User: How can a binder grip a surface where greasy side chains sit among charged ones, covering the first without leaving the second short of partners? The target is a SigE family RNA polymerase sigma factor from Actinomycetes, and the binder is a nanobody, numbered sequentially along its chain.

Target: MTPSEEESFTQFVRNHADGLLRLARLLVPDAAEAEDLLQTALLRLARHWSRRLDSPEGYARTVLVNLVRDRGRRSHLVPVPVPVPAVADWGPSGADHAEAIAARAQLDQILAVLPPRQRVTVVLRVIYDLSESETAAVMRCSTGTVKSNLARGLKRVSATLTSTNTSVEELAR

Starting binder: QVQLQESGGGLVQAGGSLRLSCAVSGITVSDASMYWYRQAPGKQRELVAIISRHFPINYADSAKGRFTISRDNTKNTVYLQMDNLKPEDTAVYYCNAYRKRRDYWGQGTQVTVSS

Structure prediction before any mutation:
Amino acid sequence: MTPSEEESFTQFVRNHADGLLRLARLLVPDAAEAEDLLQTALLRLARHWSRRLDSPEGYARTVLVNLVRDRGRRSHLVPVPVPVPAVADWGPSGADHAEAIAARAQLDQILAVLPPRQRVTVVLRVIYDLSESETAAVMRCSTGTVKSNLARGLKRVSATLTSTNTSVEELAR
Amino acid sequence: QVQLQESGGGLVQAGGSLRLSCAVSGITVSDASMYWYRQAPGKQRELVAIISRHFPINYADSAKGRFTISRDNTKNTVYLQMDNLKPEDTAVYYCNAYRKRRDYWGQGTQVTVSS
């Protein structure tokens, strides 16, 4: 990578890493694993940086999705604990910040009950607003598989949301 | 009111090229995922190409290497450049937008490839 390419890549990371980390956190319940996924995606993007990618963000998002979809193949099939949301310390300016932290933690907890492929499908379909066809393309599966995973995912999540009287779409807003 | 209007279809000999256009109003094409589908007589509608809001451009296997999806944000228009056309490409081609959990469809434009 040339010095000019290295500078443009660094600027990309500065501008987009927070958004990519938010996706990674939706895809895996453990924050350290989400950071590891992001680092892996950025490393792969860096190796392809000089290839004139049409969508560097899209490439990175695809890597994140594929890593989670393929997670069972890495022989690390230890059950991931459902994270209990930590209550963040309240600051003087903290009402909106604290509510955002609590809402994010609730969404992460709700998604964590899903098997990985159902979780990815719910994230893409509901939070990223992908069509059934685009979700199938990204996940390299049939539209029937997308329908099935979404239906199963929403049914499982719906039981959890009953106590809050909130839909997944409302949390994703 | 969201409207999609396809144009550029017609009759072409095998090996020829066409460029389809989808003029969009009511939404900004960069704020939506945009799609080309096609439907041959007696067959199910099938995806041809995606220009995604969030993910890289994607093509059906039958379109890869021959078709190119693009958009012009200043004209709020999506294109499908179709090269090396084959009789199997004969279909009605539809522009589709997906945004905020709603599908919007154009009327379709006929492409006929003669042998």

Advisor: It has to combine nonpolar packing with hydrogen bonds. All structures and binding outcomes here are computed, not measured. In the starting model, the binder's CDR2 lies against target helices carrying R61, T62, V65, L124 and V138, while CDR3 meets the target's D129–S131 loop. Binder residues S33, Y35 and S52 all hydrogen-bond to the target's E134. This design is our first reference, the best so far against which each variant is compared.

User: Does a design with S52G and F55L bind more tightly than the reference?

Advisor: No, predicted binding is much weaker. Both mutations are in CDR2, where S52 bonds to target E134 and F55 packs against target R61, T62, V65, L124, L130 and V138. Glycine has no hydroxyl and leucine offers less surface than a ring. The variant has no reliable pose, and either change could be responsible.

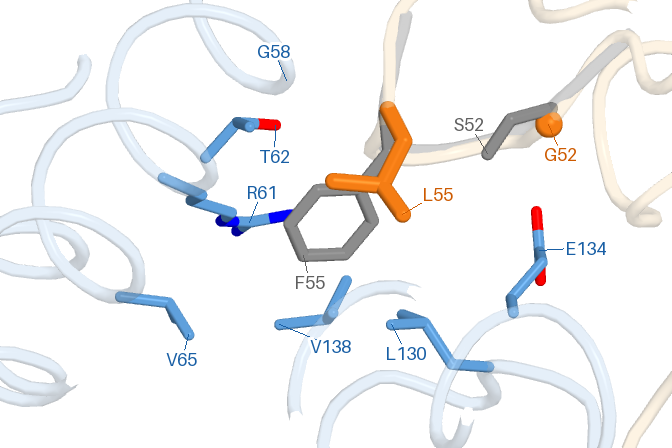
S52G and F55L near target R61, T62, L130 and E134, with old side chains gray, new ones orange and target residues blue. These views use one predicted model apiece and draw its polar contacts as dashes; some don't hold up in repeat predictions, and the text doesn't count them.

User: I'm deciding whether to order I50S with Y98K. Better or worse?

Advisor: Worse; predicted binding drops. In the reference, I50 in CDR2 rests on target E134, while Y98 in CDR3 bonds to target R125 and lies along D129, L130 and S131. The variant docks differently, with S50 only grazing target E169 and K98 brushing D129, A172 and R173. Losing two packing side chains may unseat it.

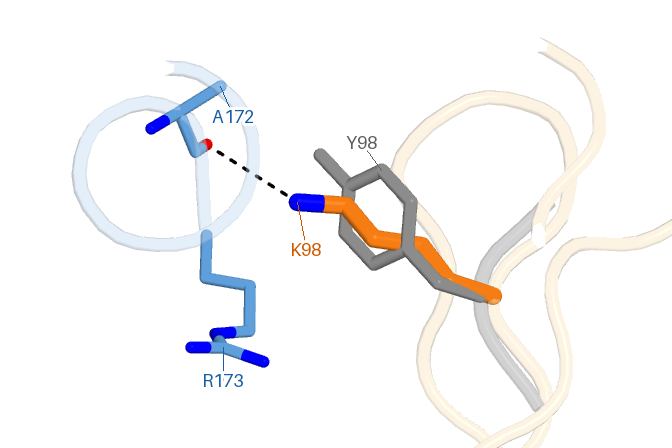
Y98K near target A172 and R173, with the old binder overlaid on the new pose.

User: Assess whether Y98E alone damages binding.

Advisor: It does; predicted binding suffers badly. No dependable pose emerges. Glutamate might in principle pair with target R125, but it gives up the ring and brings negative charge near target D129, which may explain the loss.

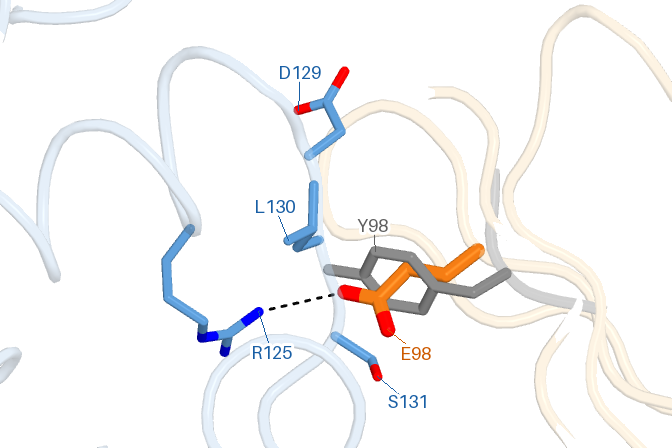
Y98E with target R125, D129, L130 and S131.

User: Would I50T with Y98H hurt how the binder sticks?

Advisor: Yes, it's predicted to hurt a great deal. T50 still touches target E134, and H98 still lies along the target loop, but it bonds to D129 instead of R125. The binder's S33 also loses its bond to E134, and F55 leaves target V138. Histidine may be too short to reach R125, though the two mutations aren't separated here.

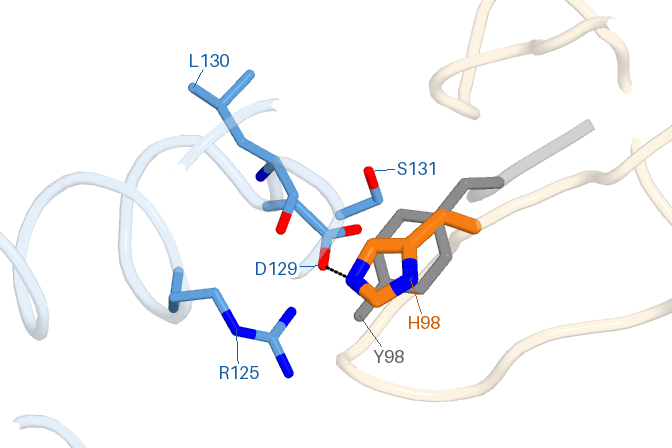
Y98H beside target R125, D129, L130 and S131.

User: Assuming I57T were built, would it beat the reference?

Advisor: Probably not; it's predicted to fall short. I57 in CDR2 only skims target D54, and the smaller, more polar threonine keeps no lasting contact. So small a contact change doesn't readily explain the drop.

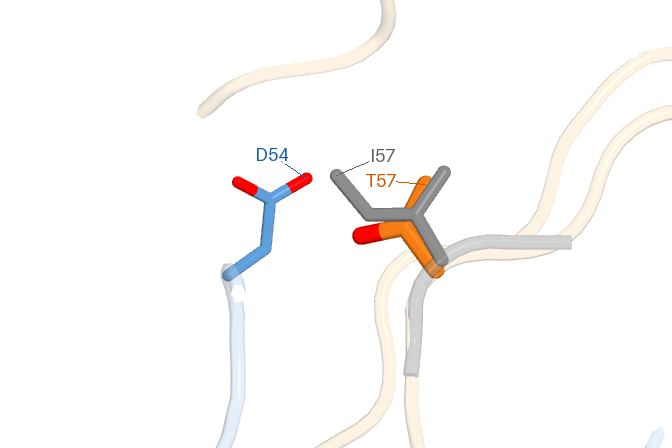
I57T near target D54.

User: Does F55V push affinity up or down?

Advisor: Down, and sharply, in the prediction. Valine touches target E134 and V138 but gives up R61, T62, V65, L124 and L130. The binder's Y35 and I50 lose their hold on E134 too. A short, branched side chain seems unable to span the patch that phenylalanine covers.

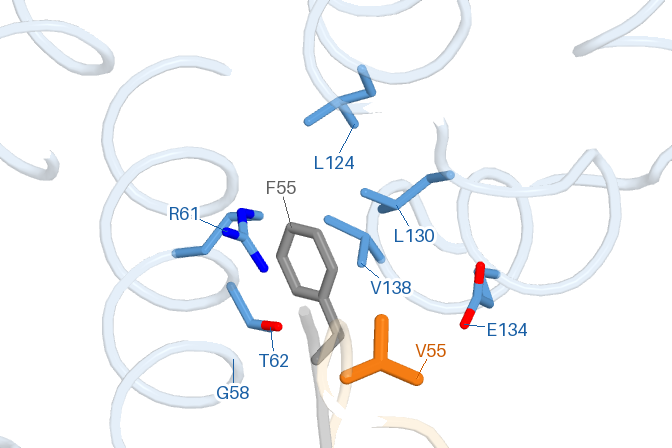
F55V among target R61, T62, L124, L130, E134 and V138.

User: Does the S33P and P56Y design bind more tightly?

Advisor: No, it's expected to bind far more weakly. Proline removes the CDR1 hydroxyl that bonds to target E134, and tyrosine adds bulk where the binder's P56 sits against target G58. Either could be disruptive, and with no trustworthy pose the new contacts are unknown.

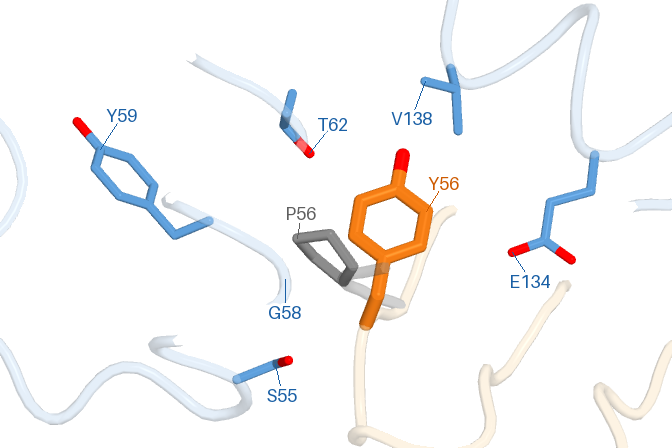
P56Y overlaid on the reference pose, near target G58, Y59 and T62.

User: If I order S33N with F55R, should I expect better or worse binding?

Advisor: Much worse, by the prediction. No convincing pose is found. Asparagine can donate a hydrogen bond but may be poorly placed to replace serine's to target E134. Arginine would bring charge into a largely nonpolar patch, next to the target's own R61.

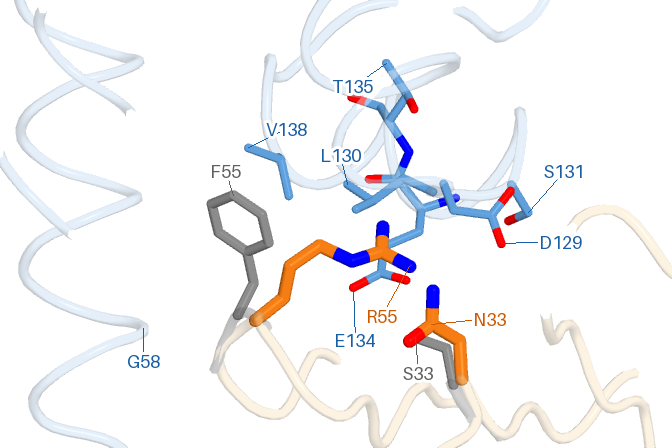
S33N and F55R overlaid on the reference pose, near target L130, E134 and V138.

User: Assess whether F55H with Y98S damages binding.

Advisor: It does, severely, in the model. Histidine puts a smaller, polar ring where F55 covers target V65 and L124, and serine removes the ring lying along the target's D129–S131 loop. Both packing surfaces probably suffer, although the pose is too uncertain to show it.

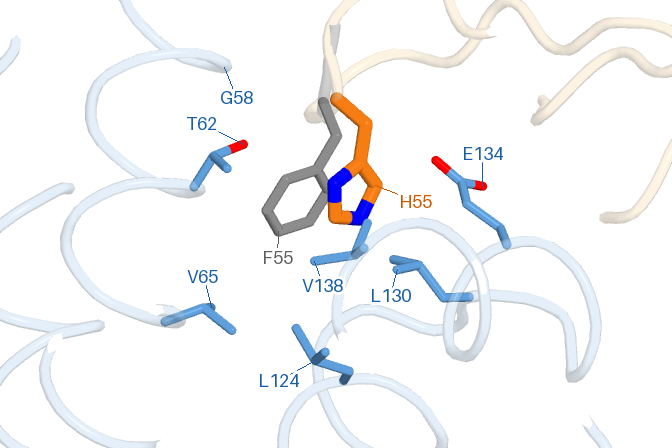
F55H overlaid on the reference pose, among target T62, V65, L124 and L130.

User: Would F55W hurt?

Advisor: Yes, it's predicted to hurt badly. Tryptophan keeps the aromatic character, yet the design has no reliable pose. Taken with valine, this suggests that the target patch favors phenylalanine's particular size and shape.

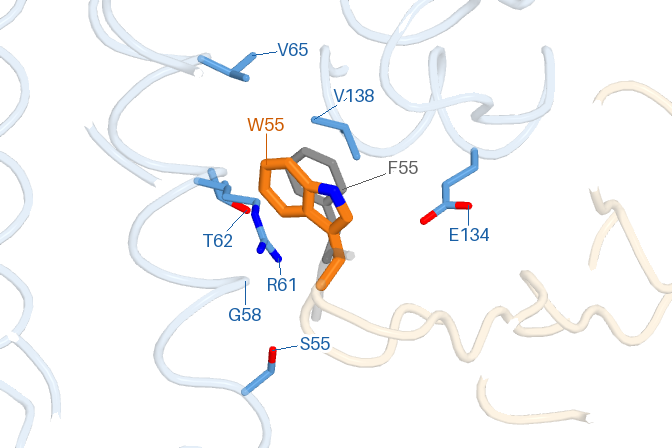
F55W overlaid on the reference pose, near target R61, T62, V65 and V138.

User: If P56A were built, would it beat the reference?

Advisor: Most likely, yes; predicted binding improves. Proline rests on target G58, whereas alanine forms a backbone-to-backbone hydrogen bond with it, bonds through its backbone to target T62 and packs there too. Alanine has the backbone NH that proline lacks, which may help. The binder's F55 trades target V138 for Y128, and its H54 and R101 lose packing on target R61 and E169, respectively. This design becomes the reference.

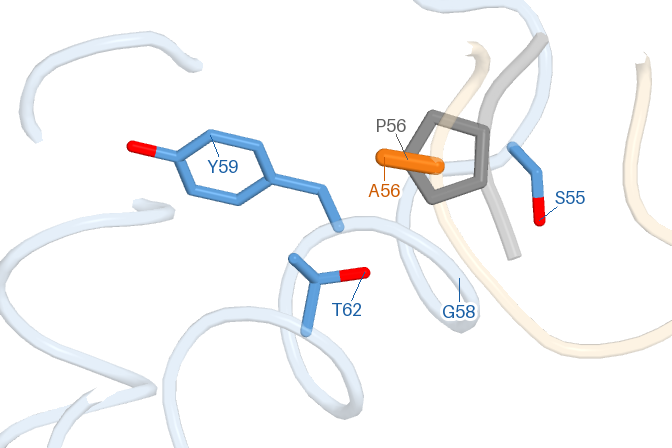
P56A beside target S55, G58, Y59 and T62.

User: On that background, do S52D and F55I push affinity up or down?

Advisor: Far down, the prediction says. Aspartate replaces a hydrogen-bond donor to target E134 with a like charge, and isoleucine lacks F55's broad, flat face. Both are plausible causes, but there is no credible pose to inspect.

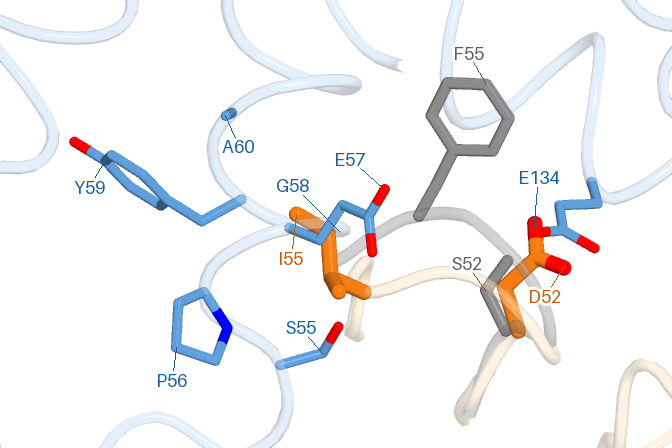
S52D and F55I overlaid on the reference pose, near target G58, Y59 and E134.

User: Does S33Y with Y98W bind more tightly than the reference?

Advisor: No, computed binding is far weaker, and no pose is dependable. Tyrosine is probably too long to place its hydroxyl where S33 meets target E134, while tryptophan lacks the hydroxyl that Y98 can offer target R125.

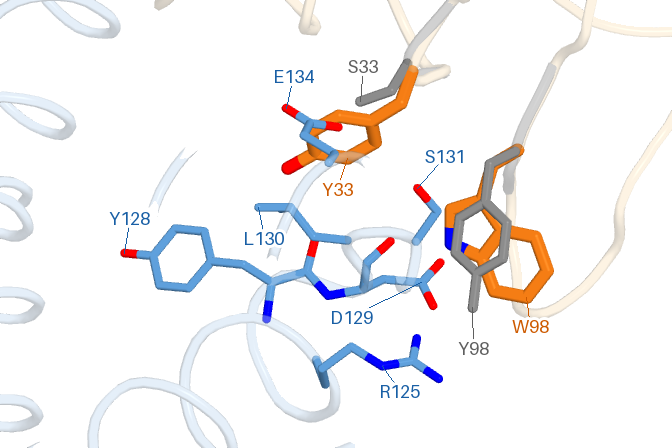
S33Y and Y98W overlaid on the reference pose, near target R125, D129 and E134.

User: Is H54L with N58F a better or worse design to order?

Advisor: Better; predicted binding improves. Both sit in CDR2. Like histidine, L54 packs on target Y128 and bonds to R61 through its backbone. N58 hardly reaches target A137 and V138, but F58 packs against both and against T62. The binder's R53 gains a bond to the backbone of target Y128, and F55 moves from Y128 back to V138. Added nonpolar coverage is a likely reason, though neither mutation can be credited alone. Both join P56A in the new reference.

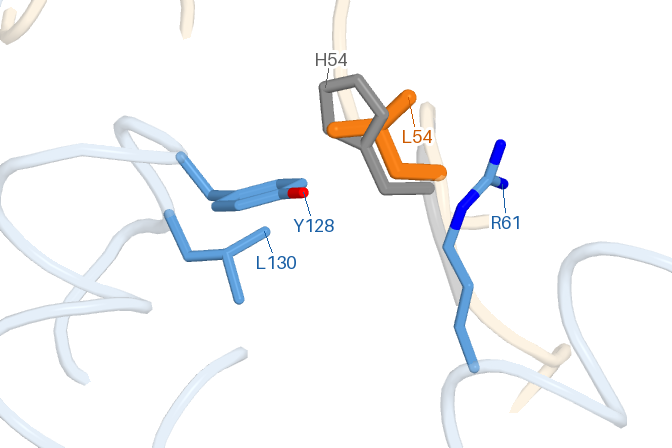
H54L with target R61, Y128 and L130.

User: Assess whether A56P with I57T damages binding.

Advisor: It doesn't; predicted binding improves. The restored proline returns to target G58, giving up alanine's contacts with T62, and T57 loses isoleucine's packing on target D54. The binder's Y98 regains its bond to target R125, while F58 leaves T62 and V138. These contacts don't clearly explain the gain. Proline at 56 and threonine at 57 each fared worse in earlier comparisons, so their value seems to depend on the surrounding loop. This is now the reference.

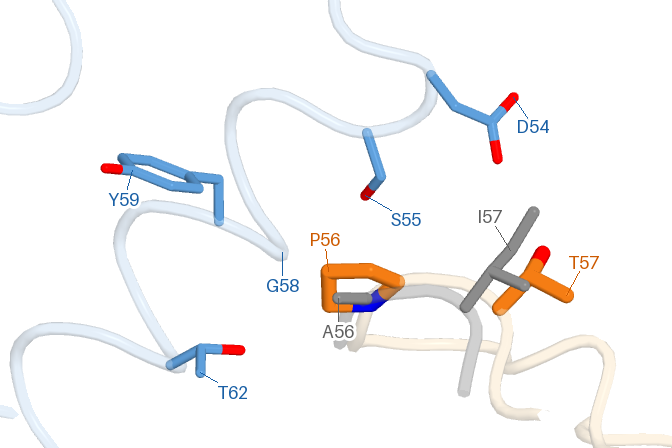
A56P and I57T near target D54, G58 and T62.

User: Would Y35W with L54F hurt?

Advisor: Yes, it's predicted to hurt greatly. Y35 in CDR1 bonds to target S131 and E134, whereas tryptophan merely rests on S131. F54 keeps leucine's contacts with target R61 and Y128, but the binder's R53 loses its bond to Y128. The missing hydroxyl is a likely cause, though F54 may contribute.

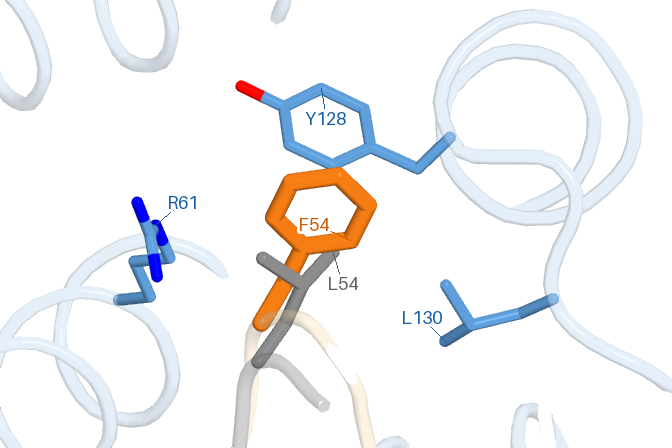
L54F beside target R61, Y128 and L130.

User: Would L54I with F55W beat the reference if built?

Advisor: Probably not; it's predicted to fall far short. I54 keeps the contacts with target R61 and Y128, and W55 touches the same target residues as phenylalanine, so the contacts don't explain the loss. The result agrees with F55W alone, suggesting that touching the same residues doesn't ensure an equally good fit.

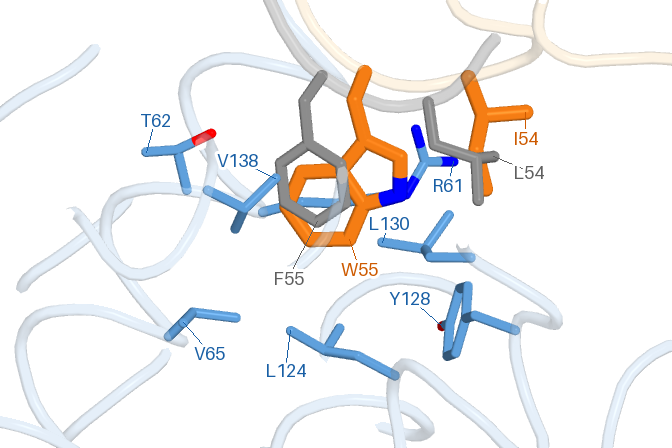
L54I and F55W among target R61, T62, V65, L124, Y128 and L130.

User: Which design is best overall?

Advisor: The one carrying H54L, I57T and N58F, with proline back at 56. It is predicted to bind far better than the start, and its modelled interface is confident.

Final binder: QVQLQESGGGLVQAGGSLRLSCAVSGITVSDASMYWYRQAPGKQRELVAIISRLFPTFYADSAKGRFTISRDNTKNTVYLQMDNLKPEDTAVYYCNAYRKRRDYWGQGTQVTVSS

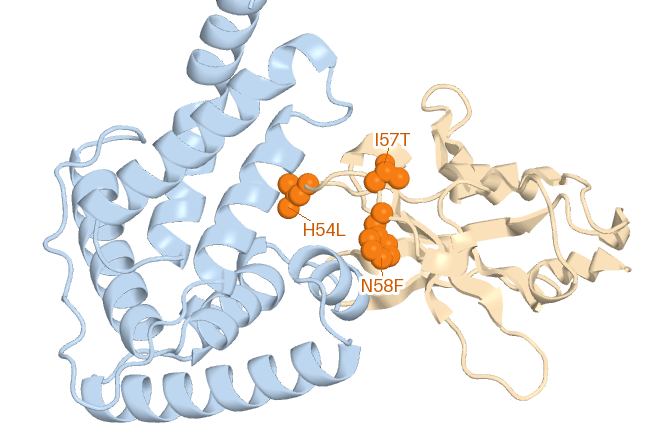
The final complex, with the target pale blue, the binder pale orange and side chains that differ from the start as orange spheres.

User: What does this target want from a binder?

Advisor: The predictions favor phenylalanine at binder position 55, covering target R61, T62, V65, L124, L130 and V138, and tyrosine at 98, lying along the target's D129–S131 loop and bonding to R125. Every design replacing either fares worse, even with another aromatic ring.

They also favor hydroxyl donors at binder positions 33, 35 and 52 around target E134, with I50 packed against it, although these positions only change alongside others. The binder's Y37 bonds to target S133, and the backbones of K100 and R101 hold target D129.

The predicted gains come around F55 in CDR2: nonpolar L54 and F58 together, facing target Y128 and A137, with positions 56 and 57 best judged in the context of that loop. The predictions argue against resizing the rings at 55 and 98, putting charge at either, or stripping E134 of its partners.